The target is a Nudix hydrolase domain-containing protein from Actinomycetes.

Target sequence: MARDDFCSNCGTAYADTSTYPRECSNCGHMVWANPVPVVVLLVPVKDGARTGLLTVRRAIPPVGQLAFVSGFMERGESWQQGAARELEEEAGVSVNPDDLRPLHFVSTPDGATVLLFATAPAINAEDMPPFVPNEEASERRVIFECEPLAFPLHNEIASKYFSTEQ

Starting minibinder: SYEDYLYGRLQYVPDEYFAEVAEEFLRYVPPDNEYRRAYERALEKFKSSGGSRRRYYRRRIIKLIRRRYYRF

Modelled complex:
């Protein structure tokens, strides 16, 4: 609501805060609200004869719901580096960024983000290090069939995965 | 809003002032806000860290606040 109410260059209030881009009437500085790029990572996990997908239980809203590892792509890193970084930060799992593959690219319905769903190579459940809860994730959980996830687009991708990959 | 102003300050203040600005930001977070616990945990780790871990938790706090604006 109050985002970008004042010019970040000179502090002059914008007369119209209902649209973007905004141009400062005093100094001419421009501000845009472009959709934000986000990576969402599917990590297959083998546990004997079963293959599941790695999820985390969110410690942030919606608190207590499962979701795939996800995060902002940051300036100065590739989307692969960003995905690998988020996986380690949220779930404590390491992957070589070069082994990640894009899976699906979609805008959120509100147009605020653009999601790149990507896959990692499958890992063995026995090779995962012990999970340590953190600020973003209270639990690491492998799901072997569709379970409710925090976001509609995560549920859609999981549904497609389990219907084709098993 | 003043909350957005403080978020802007957090991105640029020197490390020695970061905790003070972050604590002021937290005063504007309602007690029942579901992000509050995550902010508090990350701030505690920032305050008890040095070197590269301090920079890491600074980025974590800023990221956690940024997530409020997006659903993913």
């Amino acid at each position: 609501m109050a985002r970008d109410d004042f010019c970040s260059n000179c502090g002059t209030a914008y007369a119209d805060t209902s649209t973007y881009p905004r141009e400062c009437s005093n100094c001419g500085h421009m501000v845009w609200a472009n959709p934000v790029p986000v990576v969402v990572l599917l990590v297959p996990v083998k546990d004997g004869a079963r293959t599941g997908l790695l999820t985390v239980r969110r410690a942030i809203p919606p608190v207590g719901q499962l979701a795939f590892v996800s995060g902002f792509m940051e300036r100065g890193e590739s989307w692969q580096q960003g995905a690998a970084r988020e996986l380690e930060e949220e779930a404590g799992v390491s992957v070589n960024p070069d082994d990640l593959r894009p899976l699906h690219f979609v805008s959120t319905p509100d147009g605020a983000t653009v999601l790149l769903f990507a896959t990692a190579p499958a890992i063995n459940a026995e090779d995962m290090p012990p999970f340590v809860p953190n600020e973003e994730a209270s639990e690491r959980r492998v799901i072997f069939e569709c379970e409710p996830l925090a976001f509609p687009l995560h549920n859609e991708i999981a549904s497609k995965y389990f219907s084709t990959e098993q | 809003s003043y909350e957005d102003y403080l978020y802007g300050r957090l991105q640029y203040v020197p490390d020695e002032y970061f905790a003070e600005v972050a604590e002021e930001f937290l005063r504007y977070v309602p007690p029942d806000n579901e992000y509050r616990r995550a902010y508090e945990r990350a701030l505690e780790k920032f305050k008890s860290s040095g070197g590269s871990r301090r920079r890491y938790y600074r980025r974590r706090i800023i990221k956690l606040i940024r997530r409020r604006y997006y659903r993913f």

All structures and binding outcomes here are computed predictions, not measurements.

## Round 1: K45E + Y56Q + Y57R + F72T

In the starting design, our first parent, binder K45 forms a salt bridge with target E135, Y57 grazes that glutamate, and Y56 rests against target E89. The binder's F72 contacts target V38, S70, G71 and F72, and its backbone hydrogen-bonds to target R58.

The modelled interaction gets weaker. R57 pairs with E135, but E45 brings a like charge beside it, and T72 keeps only V38. Repulsion and lost packing probably both contribute.

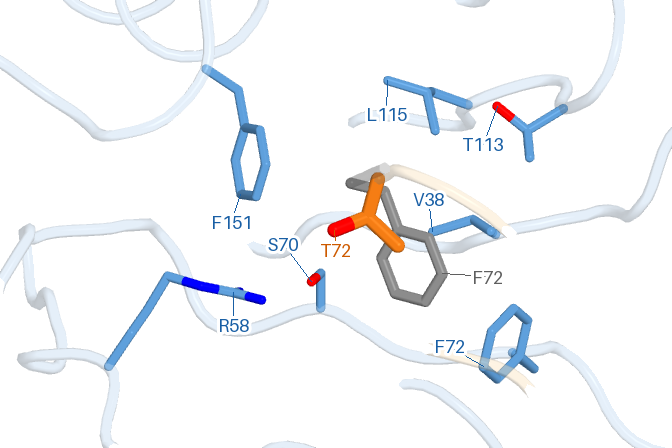
F72T, with the old side chain in gray, the new one in orange, and target residues including V38, R58 and F72 in blue. Here and below, any dashes link polar atoms that lie close in one sampled model; the text follows the consensus of the predictions, so the two can differ.

## Round 2: L64Q + R67A

Binder L64 lies against target E136. R67 bridges to target E90 and E136, hydrogen-bonds to the target's S70 backbone, and touches its I60 and F72.

The pair is predicted to impair binding. The variant cannot be placed reliably, though removing a positive charge from between glutamates is a plausible cause.

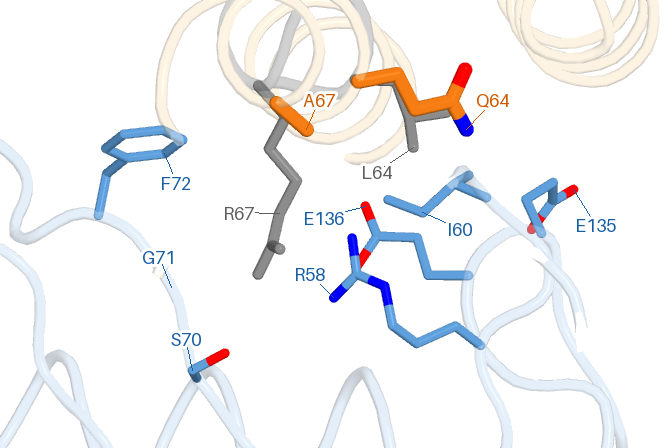
R67A and L64Q near target I60, S70, F72 and E136.

## Round 3: E34N + R67A

R67A returns, now with a swap at binder E34, a loop residue touching target P61 and V63.

This variant scores below the parent. N34 only skims the target, and A67 loses arginine's salt bridges and hydrogen bond. R67A is the common suspect, although it is never tested alone.

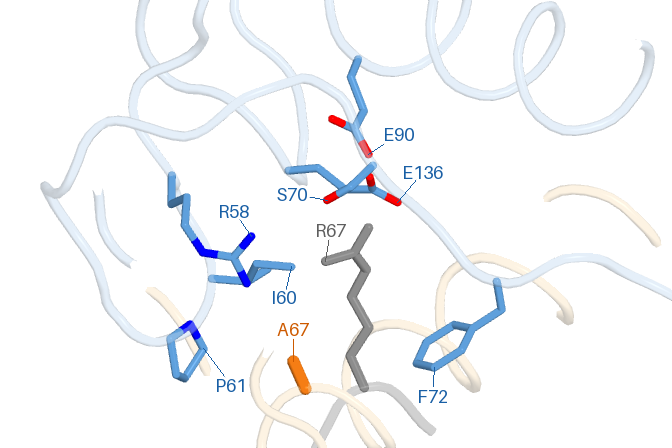
R67A among target I60, S70, E90 and E136.

## Round 4: A38Q + F72Y

Binder A38 lightly touches target I60 and E135, while the binder's terminal F72 sits against the patch around target V38.

Predicted binding is far weaker, and no dependable pose emerges. Both swaps add polar groups, which these sites may tolerate poorly.

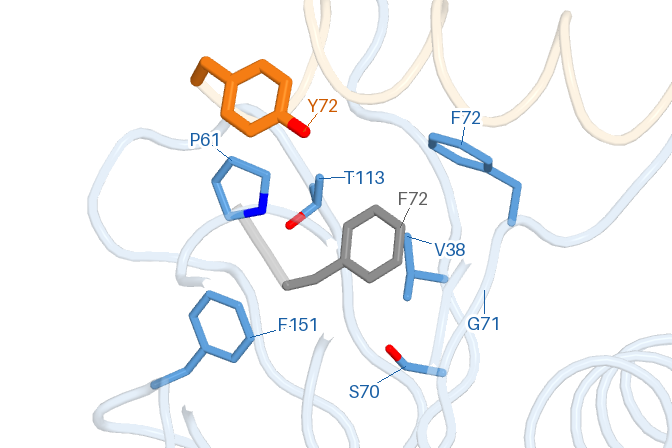
F72Y, laid onto the parent's pose, near target V38, S70, G71 and F72.

## Round 5: S1K + D4F + E34M + R41L

Binder E34 contacts target P61 and V63. The others make glancing contacts: S1 with target D5, D4 with target A2 and R3, and R41 with target N134 and E135.

The combination is computed to be unfavorable. M34 keeps the same partners, while F4 and L41 gain packing, so the contacts do not explain the decline.

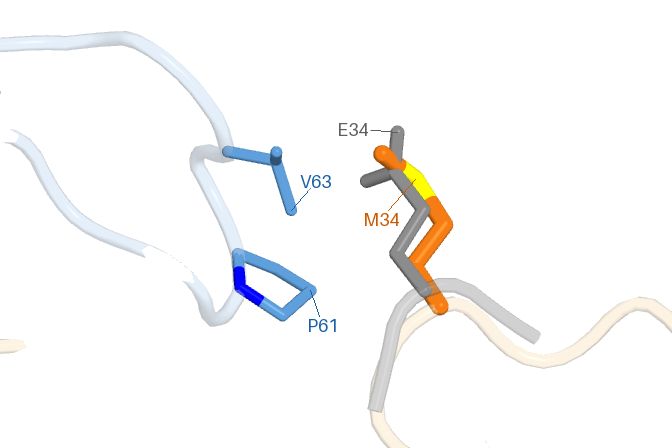
E34M beside target P61 and V63.

## Round 6: K45Y + R60F

Binder K45 pairs with target E135, and R60 with target E89, E135 and E136.

The variant is predicted to bind more weakly. Both rings touch E135, and F60 also meets target I60 and E136, but packing seems a poor substitute for positive charge on this acidic surface.

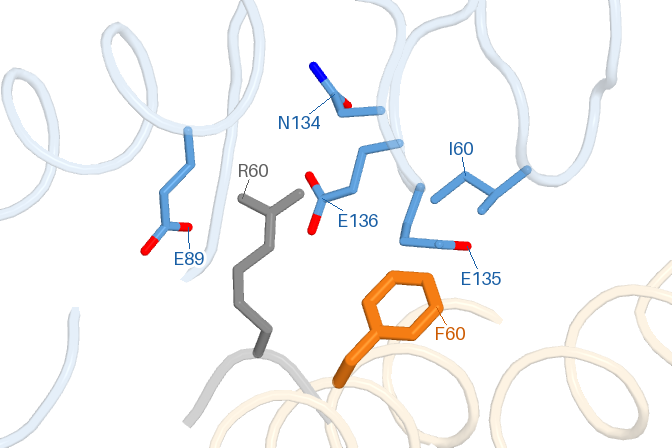
R60F near target I60, E89, E135 and E136.

## Round 7: R66K + F72I

Binder R66 leans on target F72, and the binder's own F72 covers the neighboring patch around target V38.

The modelled interaction gets stronger, making this the new parent. K66 retains its contact. I72 keeps target V38, target F72 and the backbone hydrogen bond to target R58, while binder R59 gains a salt bridge to target E89. A compact, fully nonpolar terminal side chain may fit best, though either swap could be responsible.

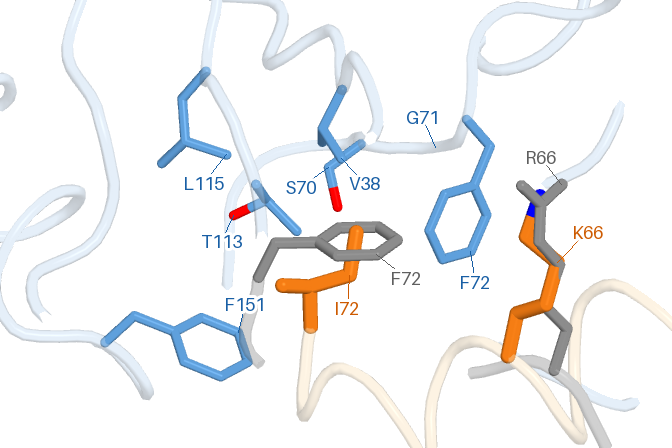
F72I and R66K around target V38, F72 and T113.

## Round 8: A38I + Y56F

In this parent, binder A38 touches target E135, and Y56 lies against target E89.

These swaps are predicted to improve binding, and both carry forward. I38 now meets target I60, while F56 keeps E89 without the hydroxyl. The hydrophobic contact between isoleucines is a likely contributor.

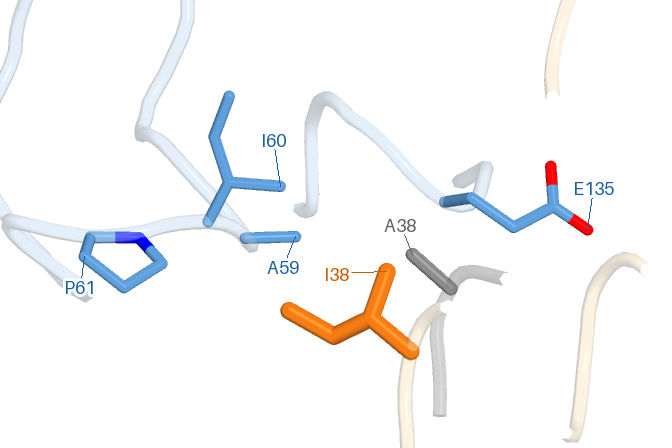
A38I beside target A59, I60, P61 and E135.

## Round 9: Y5V + Y12F

On the binder's first helix, Y5 contacts target C7, S8 and G11, and Y12 just reaches S8.

Predicted binding is essentially unchanged, so the parent stays. V5 keeps only S8, and F12 has no consistent partner, suggesting that these tyrosines contribute little.

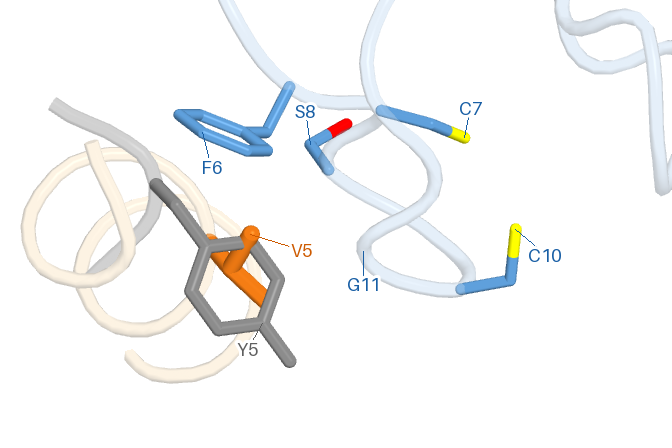
Y5V by target C7, S8 and G11.

## Round 10: Y12R + Y57M + Y69D + R71G

Binder Y12, Y57 and R71 graze target S8, E135 and F151, respectively. Y69 makes no lasting target contact.

The variant scores above the parent and replaces it. M57 settles against E135, while D69 forms a salt bridge with target R3 and a backbone hydrogen bond with target M1. Binder E3 and D4 also pair with R3, and R12 and G71 remain peripheral. Charge matching at the target's N-terminus may help, but the four swaps share the credit.

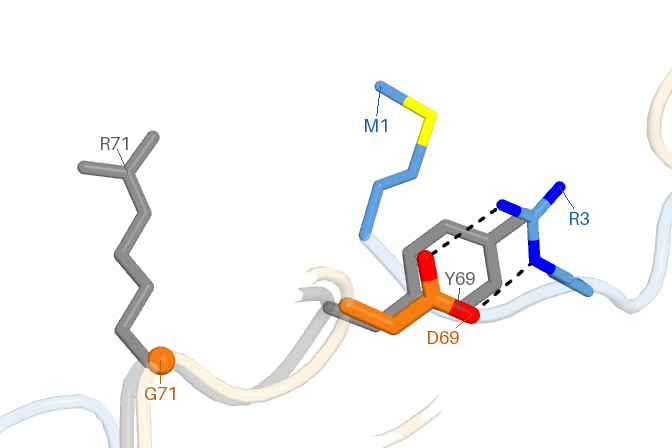
Y69D and R71G with target M1 and R3.

## Round 11: E3Y + K63R + D69F + G71Y

Binder E3 and D69 pair with target R3, and G71 skims target F151. K63 touches target F72 and bridges to target E86, E90 and E136.

The modelled interaction gets much weaker. Y71 gains packing against target P62 and F151, but Y3 and F69 disengage. R63 trades lysine's partners for target E89, close to the positive target R85. Disrupting both charged regions together probably explains the large drop.

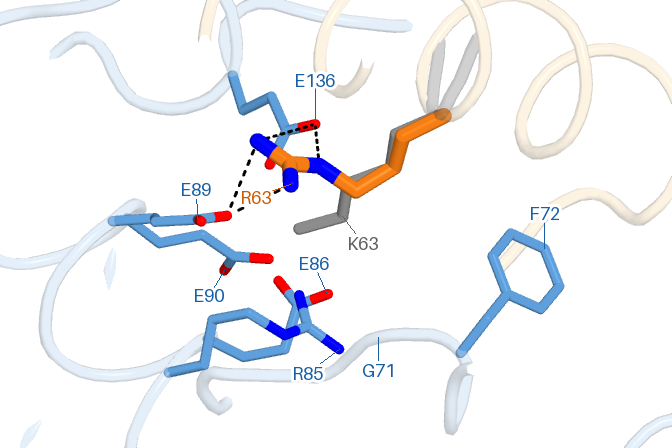
K63R among target R85, E86, E89, E90 and E136.

## Round 12: Y35F + F56W + M57Y + R60H

Binder Y35 rests on target I60 and P61, F56 on target E89, and M57 on target E135. R60 bridges to target E135 and E136 and hydrogen-bonds to the E89 backbone.

The set is computed to be unfavorable. F35 loses I60, W56 shifts to E135, and Y57 hydrogen-bonds to it. H60, shorter and mostly neutral, makes only faint contacts. As in round 6, the lost salt bridges may matter most.

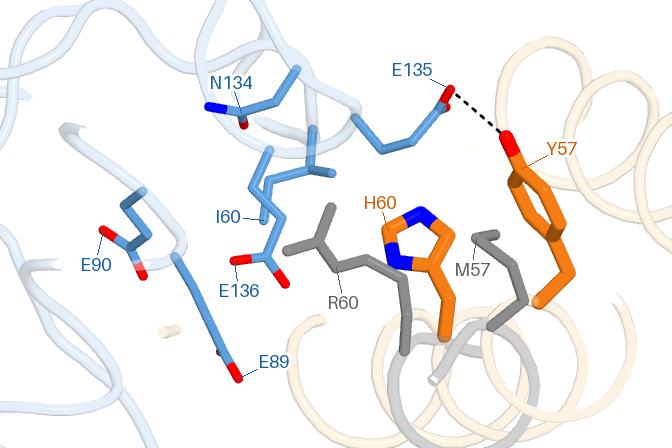
R60H and M57Y near target E89, E135 and E136.

## Round 13: D4N + K66Y

Binder D4 pairs with target R3 but also sits near the negative target D5. K66 contacts target F72.

Together, the swaps are predicted to impair binding. N4 hydrogen-bonds to R3 and D5, and Y66 keeps target F72, which binder K63 loses. Easing the repulsion may not make up for the missing salt bridge and packing.

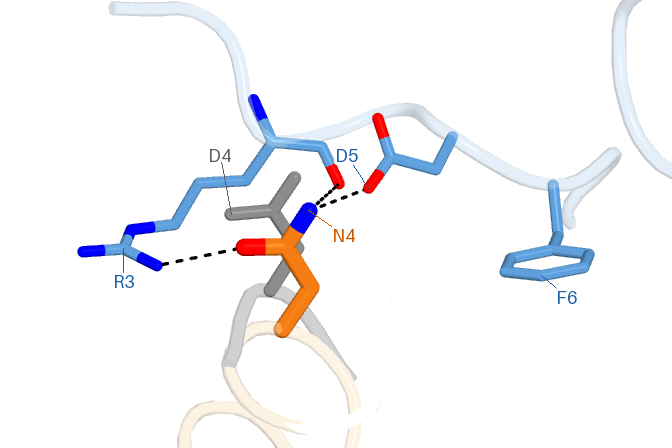
D4N beside target R3, D5 and F6.

## Round 14: Y35S + K45L

Binder Y35 covers target I60 and P61, while K45 pairs with target E135.

This variant is predicted to bind far more weakly, and its placement is too uncertain to read contacts from. Losing both a ring and a charge may leave the binder's third helix poorly anchored.

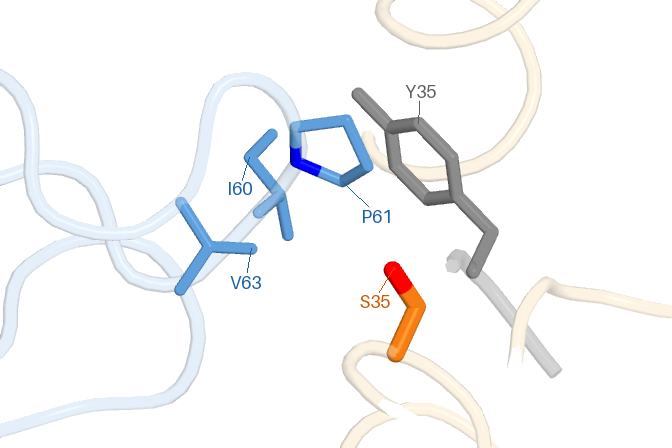
Y35S next to target I60, P61 and V63.

## Round 15: Y5R + K63L

Binder Y5 now touches target F6, and K63 bridges to target E86, E90 and E136.

The result scores below the parent. R5 keeps F6 and adds a hydrogen bond to the target's G11 backbone, but L63 merely brushes target F72 and E74. Losing lysine's charge is the likelier cause.

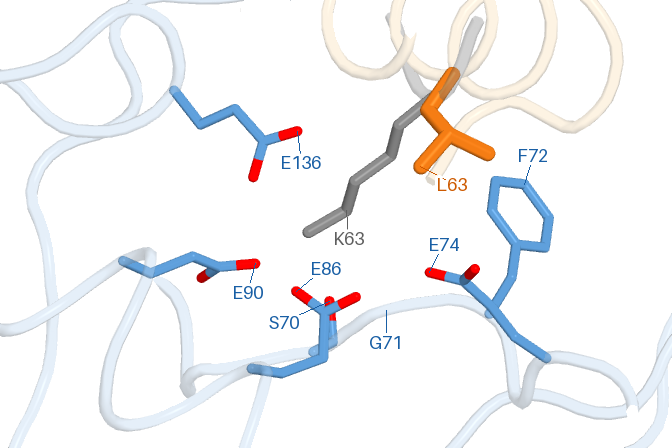
K63L near target F72, E86, E90 and E136.

## Round 16: R67K + D69F

Binder R67 engages target I60, S70, E90 and E136, while D69 holds target M1 and R3.

The modelled interaction stays about the same, and the parent is kept. K67 preserves the salt bridges and the bond to the S70 backbone, so lysine appears adequate. F69 only grazes M1, suggesting that D69 is dispensable, unless the swaps offset each other.

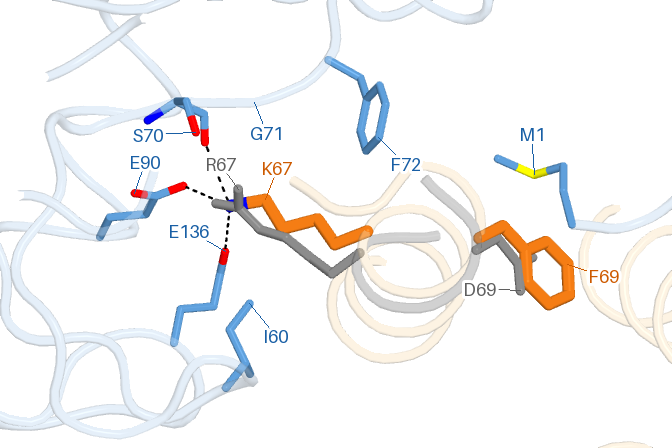
R67K and D69F with target M1, S70, E90 and E136.

## What this target wants

The best design comes from round 10 and is predicted to bind far more tightly than the start, with a confidently modelled interface. It carries Y12R + A38I + Y56F + Y57M + R66K + Y69D + R71G + F72I.

Final sequence: SYEDYLYGRLQRVPDEYFAEVAEEFLRYVPPDNEYRRIYERALEKFKSSGGSRRRFMRRRIIKLIKRRDYGI

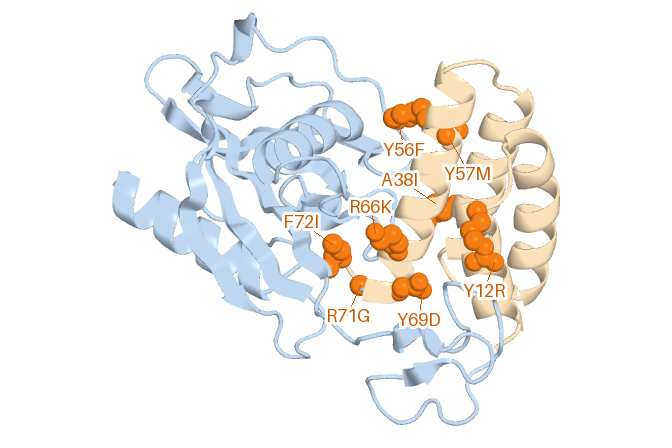
The final complex, with the target in pale blue, the binder in pale orange, and side chains changed from the start as orange spheres.

Because every round combines swaps, preferences at single positions are inferences. Above all, the predictions favor positive side chains facing the target's E86, E89, E90, E135 and E136: lysine at binder positions 45 and 63, arginine at 60, and either at 67. Every variant that removes one of these charges scores below its parent. Shape seems to count too, since arginine at 63 misses lysine's partners.

Around those charges, the predictions favor hydrophobic packing: binder Y35 and I38 on the target's I60 loop, F56 against target E89, and I72 against target V38 and F72. Acidic binder residues near target R3, at positions 3, 4 and 69, also look useful as a group.

The swaps to avoid, by these predictions, put neutral or acidic residues in place of the key positive ones, shrink binder Y35 to serine, or add polar groups at binder positions 38 and 72.